Designing a minibinder against HsaB

A loop leucine stands out at this site on HsaB, the reductase subunit of a flavin-dependent monooxygenase from Actinomycetes. The strand and helices of a 63-residue minibinder gather around its greasy side chain. All structures and binding effects described here are computed, not measured.

Target sequence: MFVRAVEAPVSNAPSRPATAPRGLPADQFLPLAAALPTGVSVVTSLNVLGAPMGMTSGAVCSLSCEPPLMLVCMGERSRTLTAVLGHGAFCVNVLAADATTLAERFAGRGADKFAGVSWRPGRAGAPVLTEHTVAHLACEVLRTVDGGDHTMVIGLVVEGDGRPDVLPLLYHRRRYAGFPPPP

Starting binder: GDVEFEGMTLNPKERKEMIEALEKTLIYLEKRSEKYPDPKDPIAIIIDAAMIQAEEYLIELKK

A model of the two together, with the target as the first chain:
């Protein structure tokens, strides 16, 4: 959800049917949602041609320990969502404090997001970004839940690794900042 | 000769490799579709669309 505040907002006239219960208008909702600080991840997968796909997301959380599950929220029209659901596997690449440029690259709509990006094939081929990350979690898609203009993807974590001394990138009110060092 | 495909220029070896990769992808997608038998499941819908796309790519590459 809140990754949509990282990306350009939906172009924001109300899209609701006239008979639905009404929530806050988007121009009031989005600044409030942006006040919630998030980590920043790149969710990666493969398309039907086996080409790498990826998208920056702050709408990622740990859902369950047993079984180990991640939840990722992705826009319903996202080409990366289509790749994730078609391929059935994805990687959550948790970005490091120095990764603002990488986060901006994968939040955009450019033709070749992976040009010049260091990555390797991970579990089931889903790309693992090898630089500027705190950790990665390799997931198998289990199911989805409808979330309005987003889809909630629930993934089983089957592999992962991390860099305990690397500090994360944060996102708050449309600005990236590195997590401050510990005292 | 070389062919144009999805913004790539493929030589005959690359064309053959792409065909083989797509054929493997179809087998994989057919197996995944068995896990999602409800045709209204969003995952089932996406798998079916991916199979159609892979078939269309194969037709194009085998011309």
């Amino acid at each position: 959800m809140f990754v949509r505040a990282v990306e350009a907002p939906v172009s924001n006239a109300p899209s609701r049917p006239a008979t639905a219960p009404r929530g806050l208008p988007a121009d009031q909702f989005l600044p409030l949602a942006a006040a919630l600080p998030t980590g920043v991840s790149v969710v990666t997968s493969l398309n039907v041609l086996g080409a790498p796909m990826g998208m920056t997301s702050g709408a990622v959380c740990s859902l369950s320990c047993e079984p180990p599950l991640m939840l990722v929220c992705m826009g319903e029209r996202s080409r990366t969502l289509t790749a994730v659901l078609g391929h059935g596997a994805f990687c959550v690449n948790v970005l490091a404090a120095d990764a603002t440029t990488l986060a901006e690259r994968f939040a955009g709509r450019g033709a070749d997001k992976f040009a010049g990006v260091s990555w390797r094939p991970g579990r089931a081929g889903a790309p693992v970004l090898t630089e500027h990350t705190v950790a990665h979690l390799a997931c198998e898609v289990l199911r989805t839940v409808d979330g309005g203009d987003h889809t909630m993807v629930i993934g089983l974590v089957v592999e992962g690794d991390g860099r305990p001394d690397v500090l994360p990138l944060l996102y708050h009110r449309r600005r990236y900042a590195g997590f401050p060092p510990p005292p | 000769g070389d062919v144009e495909f999805e913004g790539m220029t493929l030589n005959p070896k690359e064309r053959k490799e792409m065909i083989e990769a797509l054929e493997k992808t179809l087998i994989y997608l057919e197996k995944r579709s068995e896990k999602y038998p409800d045709p209204k499941d969003p995952i089932a819908i996406i798998i079916d669309a991916a199979m159609i796309q892979a078939e269309e790519y194969l037709i194009e590459l085998k011309k």

That leucine is Leu49, and the binder's Phe5, Leu22 and Tyr57 rest against it. Other binder residues meet the target's helix end at Leu85 to Gly88 and its strand at Leu142 to Thr144. Each trial alters the baseline, meaning the best design so far.

Trial 1. What does P42K do in the binder's second helix, where Pro42 only grazes the target's Thr144?

Prediction: The change is expected to help greatly, and it enters the baseline. Lys42 forms salt bridges with the target's Glu76 and Asp146, hydrogen-bonds to Thr151 and lies against Leu85. A long, positive side chain probably suits this acidic patch, which proline cannot reach.

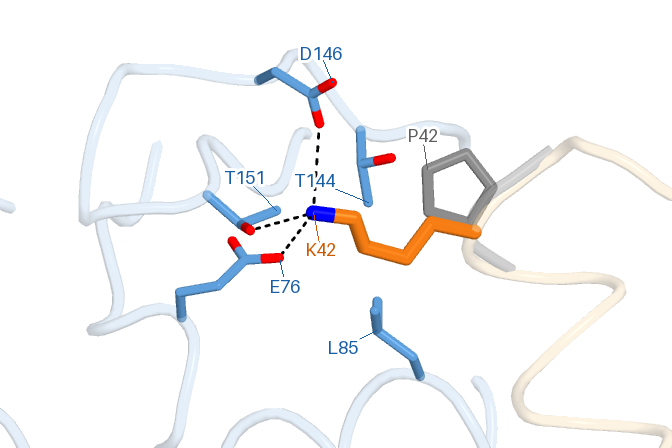
P42K near the target's Glu76, Leu85, Thr144, Asp146 and Thr151, with the old side chain gray, the new one orange and target residues blue. Throughout, dashed lines are the polar contacts of just the one model drawn; the text goes by what most predictions agree on, which may be fewer bonds.

Trial 2. How do L29E, Y36I and I46M fare together? Leu29 brushes the target's Gly86, Tyr36 hydrogen-bonds to its Leu142 backbone, and Ile46 rests on its Thr82 and Leu85.

Prediction: They are expected to hurt badly. The variant cannot be placed reliably on the target, so contacts offer no explanation and no single change can be blamed.

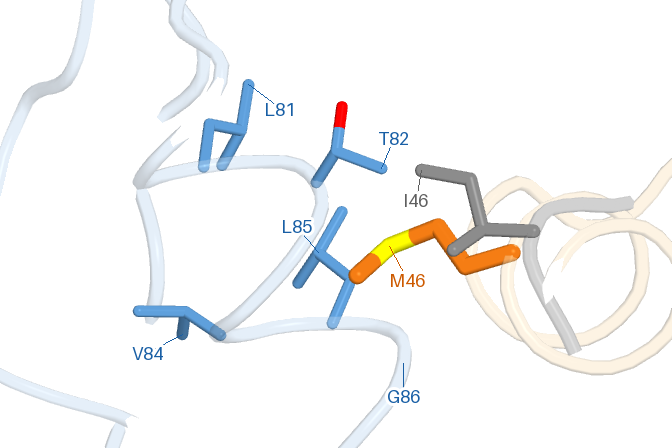
I46M laid onto the earlier pose, beside the target's Leu81, Thr82, Val84, Leu85 and Gly86.

Trial 3. Tyr57, in the binder's second helix, covers the target's Val48 and Leu49. What follows from Y57D?

Prediction: This change alone is expected to hurt severely, and no dependable binding position emerges. A short, charged aspartate is presumably a poor substitute for an aromatic ring against hydrophobic side chains.

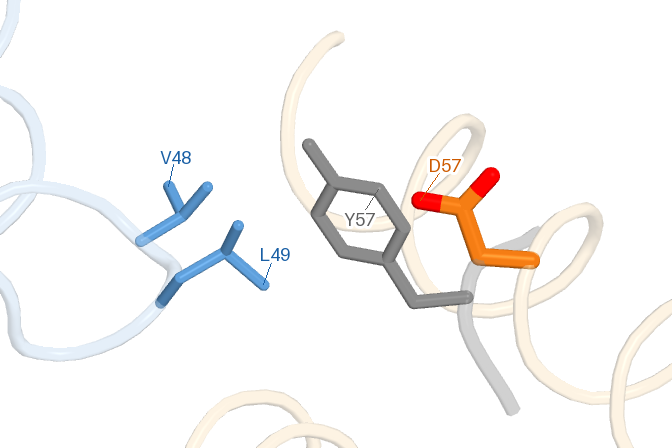
Y57D beside the target's Val48 and Leu49.

Trial 4. What about Y36F, in a binder loop where Tyr36 hydrogen-bonds to the target's Leu142 backbone?

Prediction: Little difference is expected, and the baseline stays. Phe36 lacks the hydroxyl and only skims the target's Val141 and Leu142. The bond seems to add little, perhaps because water can satisfy the same groups.

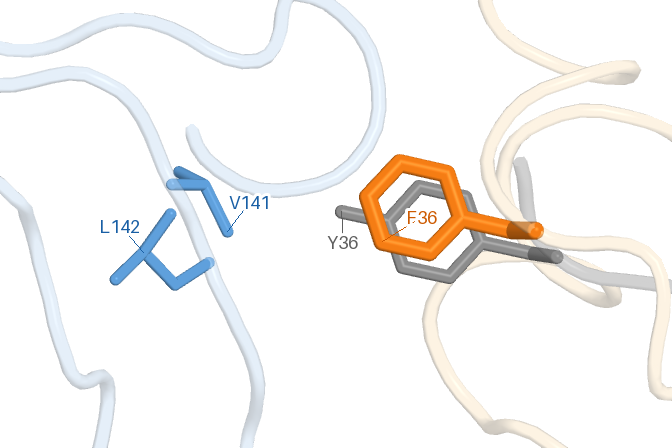
Y36F beside the target's Val141 and Leu142.

Trial 5. What happens with F5E, E6D and R32P? The binder's Phe5 and Glu6 lean on the target's Leu49. From the first helix, Arg32 hydrogen-bonds to the target backbone at Leu85 and Gly86 and lies along His87 and Gly88.

Prediction: The set is expected to hurt. The binder sits differently, and none of the new residues holds a contact. Proline cannot replace arginine's bonds and may distort the helix, though the losses at Leu49 could also matter.

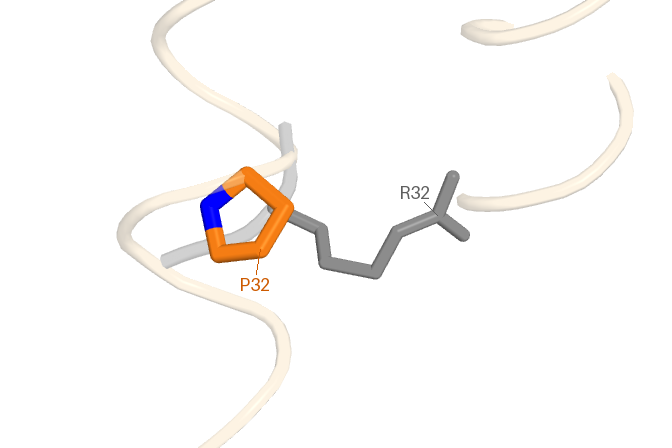
R32P with the old binder laid onto the new pose and no target residue near enough to draw.

Trial 6. Where do E30Q, Y36F and I46A lead? Glu30, in the binder's first helix, has no lasting target contact. Tyr36 bonds to the target's Leu142 backbone, and Ile46, in the second helix, meets its Thr82 and Leu85.

Prediction: Together they are expected to help, and all three join the baseline. Gln30 stays off the target, Phe36 skims it, and Ala46 still meets Leu85. The binder's Ile43 gains contact with the target's Val141, while Lys42 leaves Leu85. A smaller residue at 46 may let the helix settle differently, but this trial does not isolate that change.

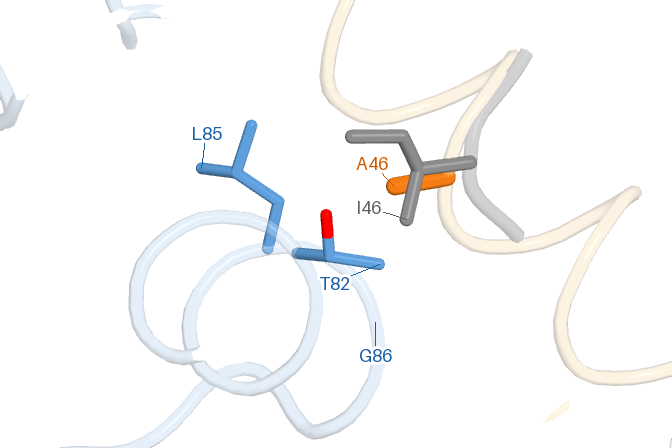
I46A beside the target's Thr82, Leu85 and Gly86.

Trial 7. What do M18R, R32M and K42I bring? Met18 grazes the target's Leu49, Arg32 bonds to its helix end, and Lys42 engages its Glu76, Asp146 and Thr151.

Prediction: These changes are expected to hurt. The binder shifts, leaving all three without steady partners. Methionine and isoleucine side chains cannot make the polar bonds of Arg32 and Lys42, a likely cause, although the effects cannot be separated.

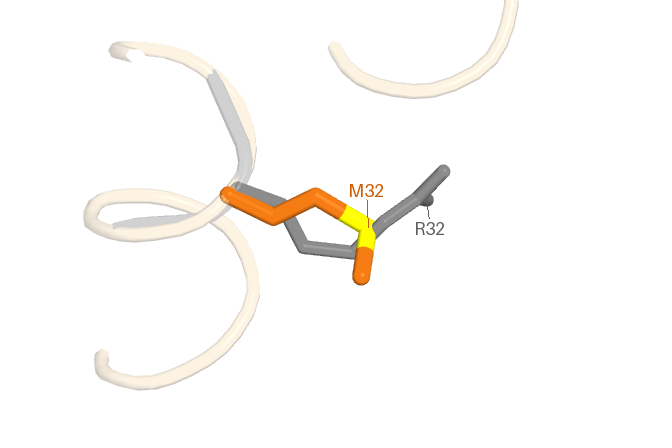
R32M with the old binder overlaid on the new pose and no target residue within drawing range.

Trial 8. Ile47, in the binder's second helix, lightly touches the target's Leu85 and Gly86. How does I47N compare?

Prediction: Asparagine is expected to hurt. It brushes only Gly86, and the binder's Arg32 no longer lies against the target's His87. Isoleucine may support the interface by holding its neighbours in place.

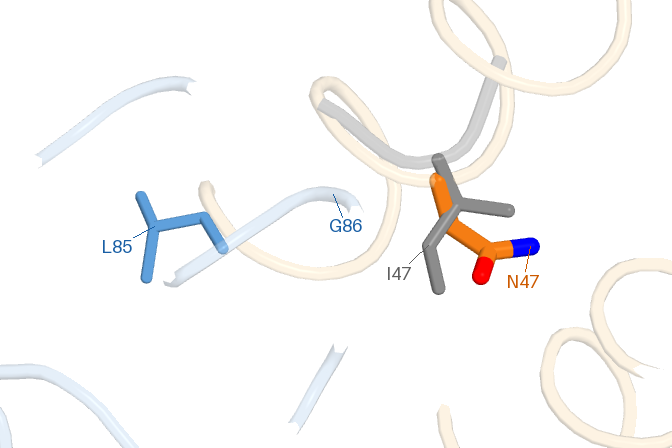
I47N beside the target's Leu85 and Gly86.

Trial 9. Further along that helix, Gln53 just reaches the target's Val48. What is the effect of Q53F?

Prediction: It is expected to hurt. The binder takes another position, in which Phe53 finds no stable contact. The rigid ring may not fit the original arrangement, despite the hydrophobic loop nearby.

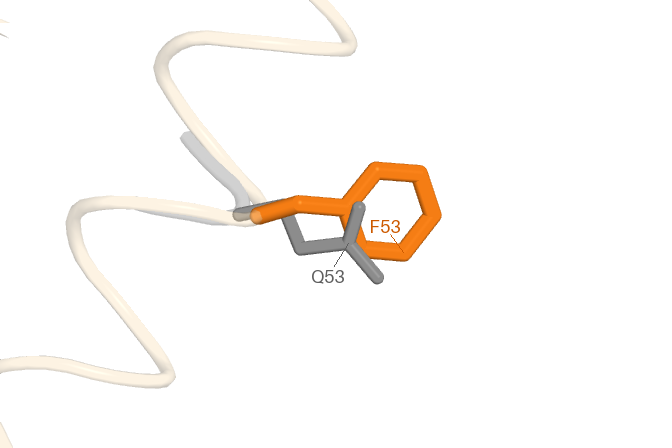
Q53F with the old binder laid onto the new pose and no target residue close enough to show.

Trial 10. The binder's Phe36 skims the target's Val141 and Leu142. What does F36W do?

Prediction: Binding is expected to stay about level, so Phe36 remains. Trp36 rests more fully on Leu142, but extra contact here apparently earns little.

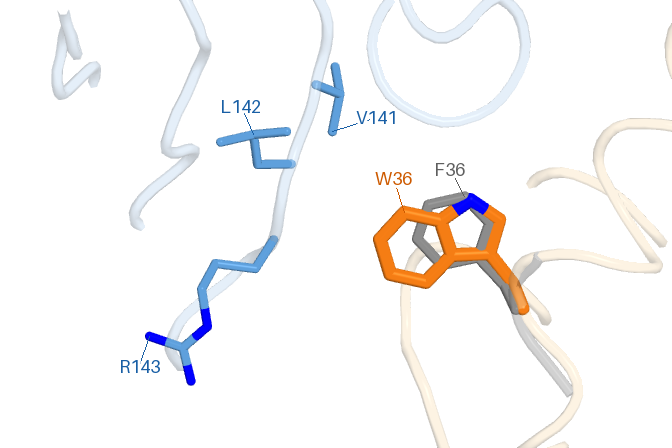
F36W beside the target's Val141, Leu142 and Arg143.

Trial 11. Ala21, in the binder's first helix, has no regular contact with the target. What comes of A21H?

Prediction: Histidine is expected to help, and it is carried into the baseline. His21 hydrogen-bonds to the target backbone at Val48, Leu49 and Gly50 and presses against Leu49. The binder's Met18 also settles onto that leucine as Leu22 eases away. The gain plausibly comes from a ring that can both cover a greasy side chain and bond to the polar backbone around it.

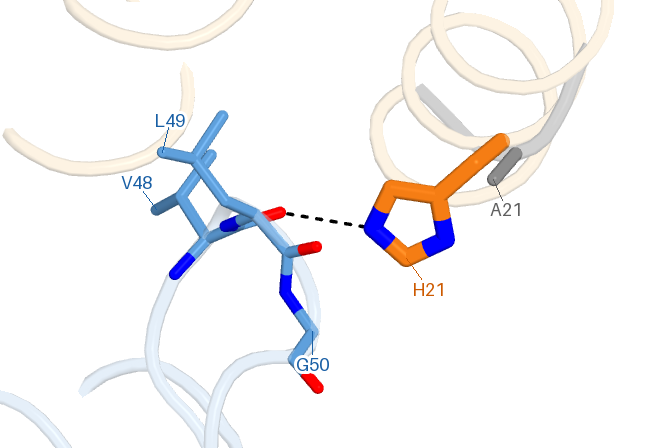
A21H beside the target's Val48, Leu49 and Gly50.

Trial 12. How does the design respond to Y28T, R32S and K42I? Tyr28, in the first helix, rests on the target's His87 and bonds to its backbone. Arg32 holds the same helix end, and Lys42 bonds to the target's Asp146 and Thr151.

Prediction: The combination is expected to hurt. Thr28 and Ser32 lose hold of the target, while Ile42 nestles against its Leu85, Thr144 and Thr151. That packing seemingly cannot repay the lost polar bonds.

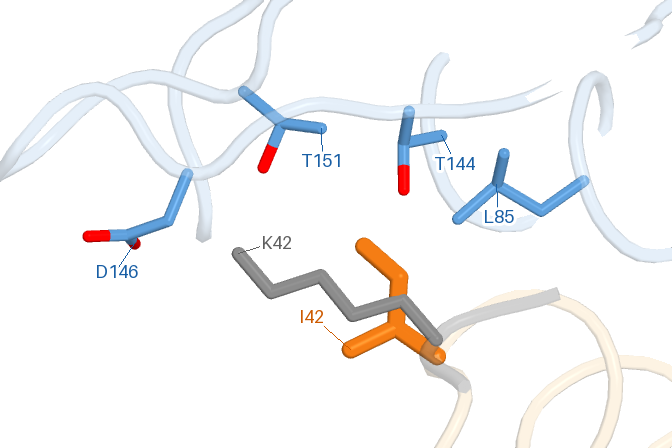
K42I beside the target's Leu85, Thr144, Asp146 and Thr151.

Trial 13. What about A50Q, in the binder's second helix, where Ala50 grazes the target's Val48?

Prediction: No real change is expected, and the baseline keeps alanine. Gln50 meets the target's Val48 and Gly86 and bonds to its Thr82 backbone. The binder's Gln53 closes on Val48, but Arg32 loses the target's Gly88, so gains and costs may cancel.

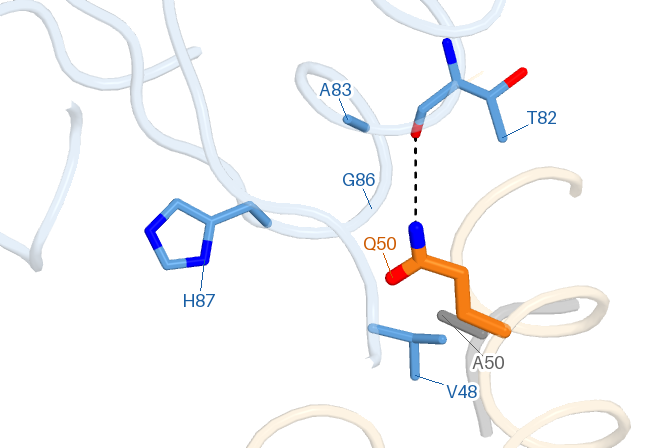
A50Q beside the target's Val48, Thr82, Ala83, Gly86 and His87.

Trial 14. What results from E6Q, L22I and R32V? Glu6 leans on the target's Leu49, Leu22 brushes its Val48 and Leu49, and Arg32 bonds to its backbone at Leu85 and Gly86.

Prediction: This set is expected to hurt greatly. The binder is repositioned, with none of the replacements engaged. Losing arginine's backbone bonds is a plausible cause, though Arg32 is not changed alone.

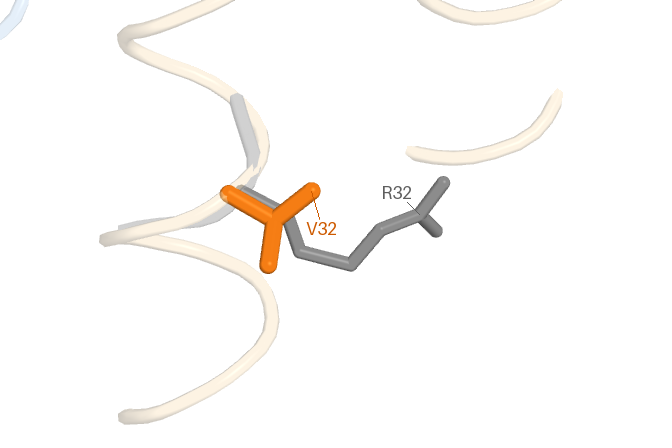
R32V with the old binder overlaid on the new pose and no target residue near enough to draw.

Trial 15. How do H21A, F36Y and A50Q work together? His21 bonds to the target's Leu49 loop, Phe36 skims its Val141 and Leu142, and Ala50 grazes its Val48.

Prediction: They are expected to hurt. Ala21 loses the loop, Tyr36 touches only lightly, and Gln50 repeats its trial 13 contacts. The binder's Leu22 replaces Met18 on Leu49, and Arg32 loses the target's Gly88. Since the swaps at 36 and 50 make little difference separately, removing histidine is the likeliest cause.

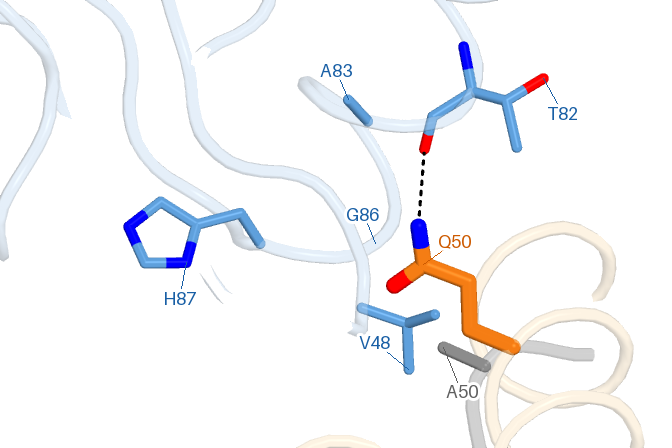
A50Q among the target's Val48, Thr82, Ala83, Gly86 and His87.

Trial 16. What follows from H21T, I43Y and Y57W? His21 and Tyr57 hold the target's Leu49 loop, while Ile43, in the second helix, lies across its Val141, Arg143 and Thr144.

Prediction: The changes are expected to hurt severely. The binder moves, and all three positions lose their contacts. Threonine may be too short and the larger rings too bulky, but their shares are unknown.

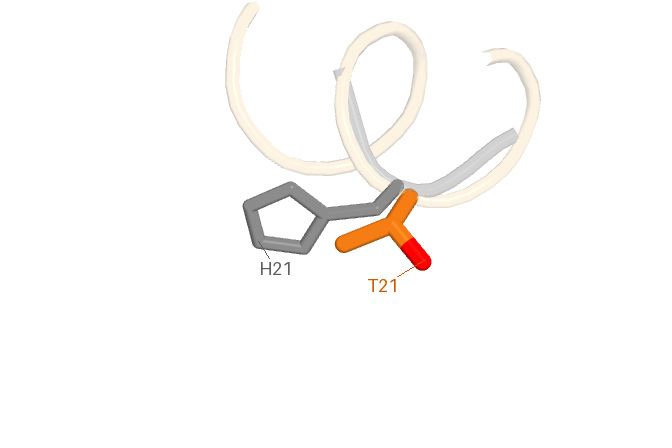
H21T with the old binder laid onto the new pose and no target residue within drawing range.

Trial 17. What do H21Y, F36V and Q53R do? His21 bonds to the target backbone from Val48 to Gly50, Phe36 brushes its Val141 and Leu142, and Gln53 just reaches its Val48.

Prediction: As a group they are expected to hurt. Tyr21 lies on the target's Leu49 and Gly50 without hydrogen bonds, Val36 loses touch, and Arg53 only grazes Val48. The binder's Met18, Tyr28 and Arg32 also lose packing against Leu49, His87 and Gly88, respectively. A ring alone may not suffice at 21, though the other changes could contribute.

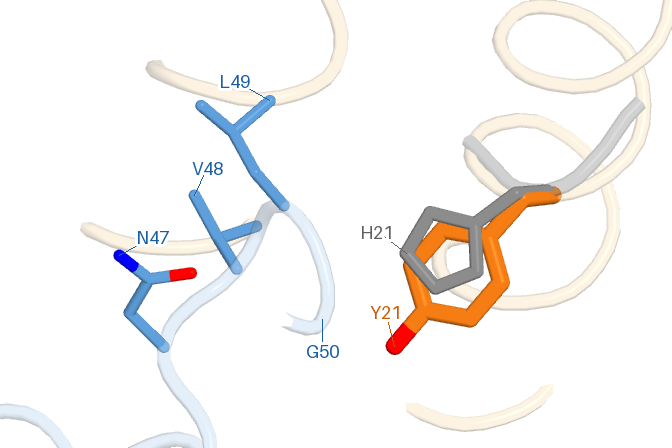
H21Y beside the target's Asn47, Val48, Leu49 and Gly50.

The best design overall comes from trial 11. It carries A21H, E30Q, Y36F, P42K and I46A and is predicted to bind far better than the start.

Final binder: GDVEFEGMTLNPKERKEMIEHLEKTLIYLQKRSEKFPDPKDKIAIAIDAAMIQAEEYLIELKK

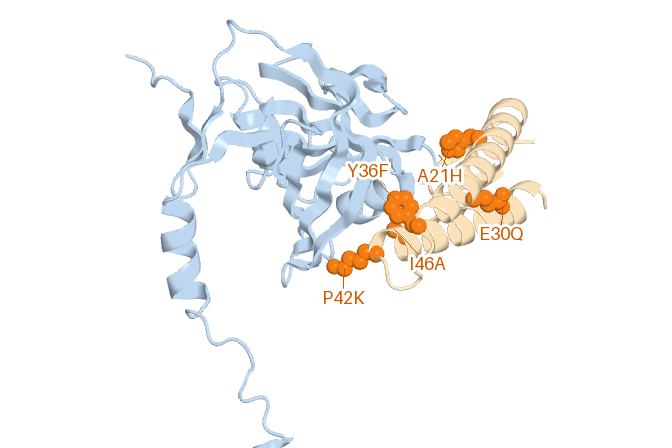
The final complex, with the target pale blue, the binder pale orange and side chains that differ from the start as orange spheres.

The predictions favor a binder that combines packing with well-placed polar bonds. At the target's Leu49 loop, they favor histidine at binder position 21 to bond with the backbone and tyrosine at 57 to cover the hydrophobic side chains. Near the target's Asp146, they favor a positive lysine at 42. Single changes support each of these choices, as well as isoleucine at 47.

Combined changes suggest, less firmly, keeping the binder's Tyr28 and Arg32 as hydrogen-bond donors to the target's helix end, Ile43 against its strand, and a small Ala46 against its Leu85. Binder position 36 accepts tyrosine, phenylalanine or tryptophan about equally. The predictions argue against aspartate at 57, asparagine at 47, phenylalanine at 53 and sets of changes that remove Arg32. They also show, at 36 and 50, that added contact need not improve expected binding.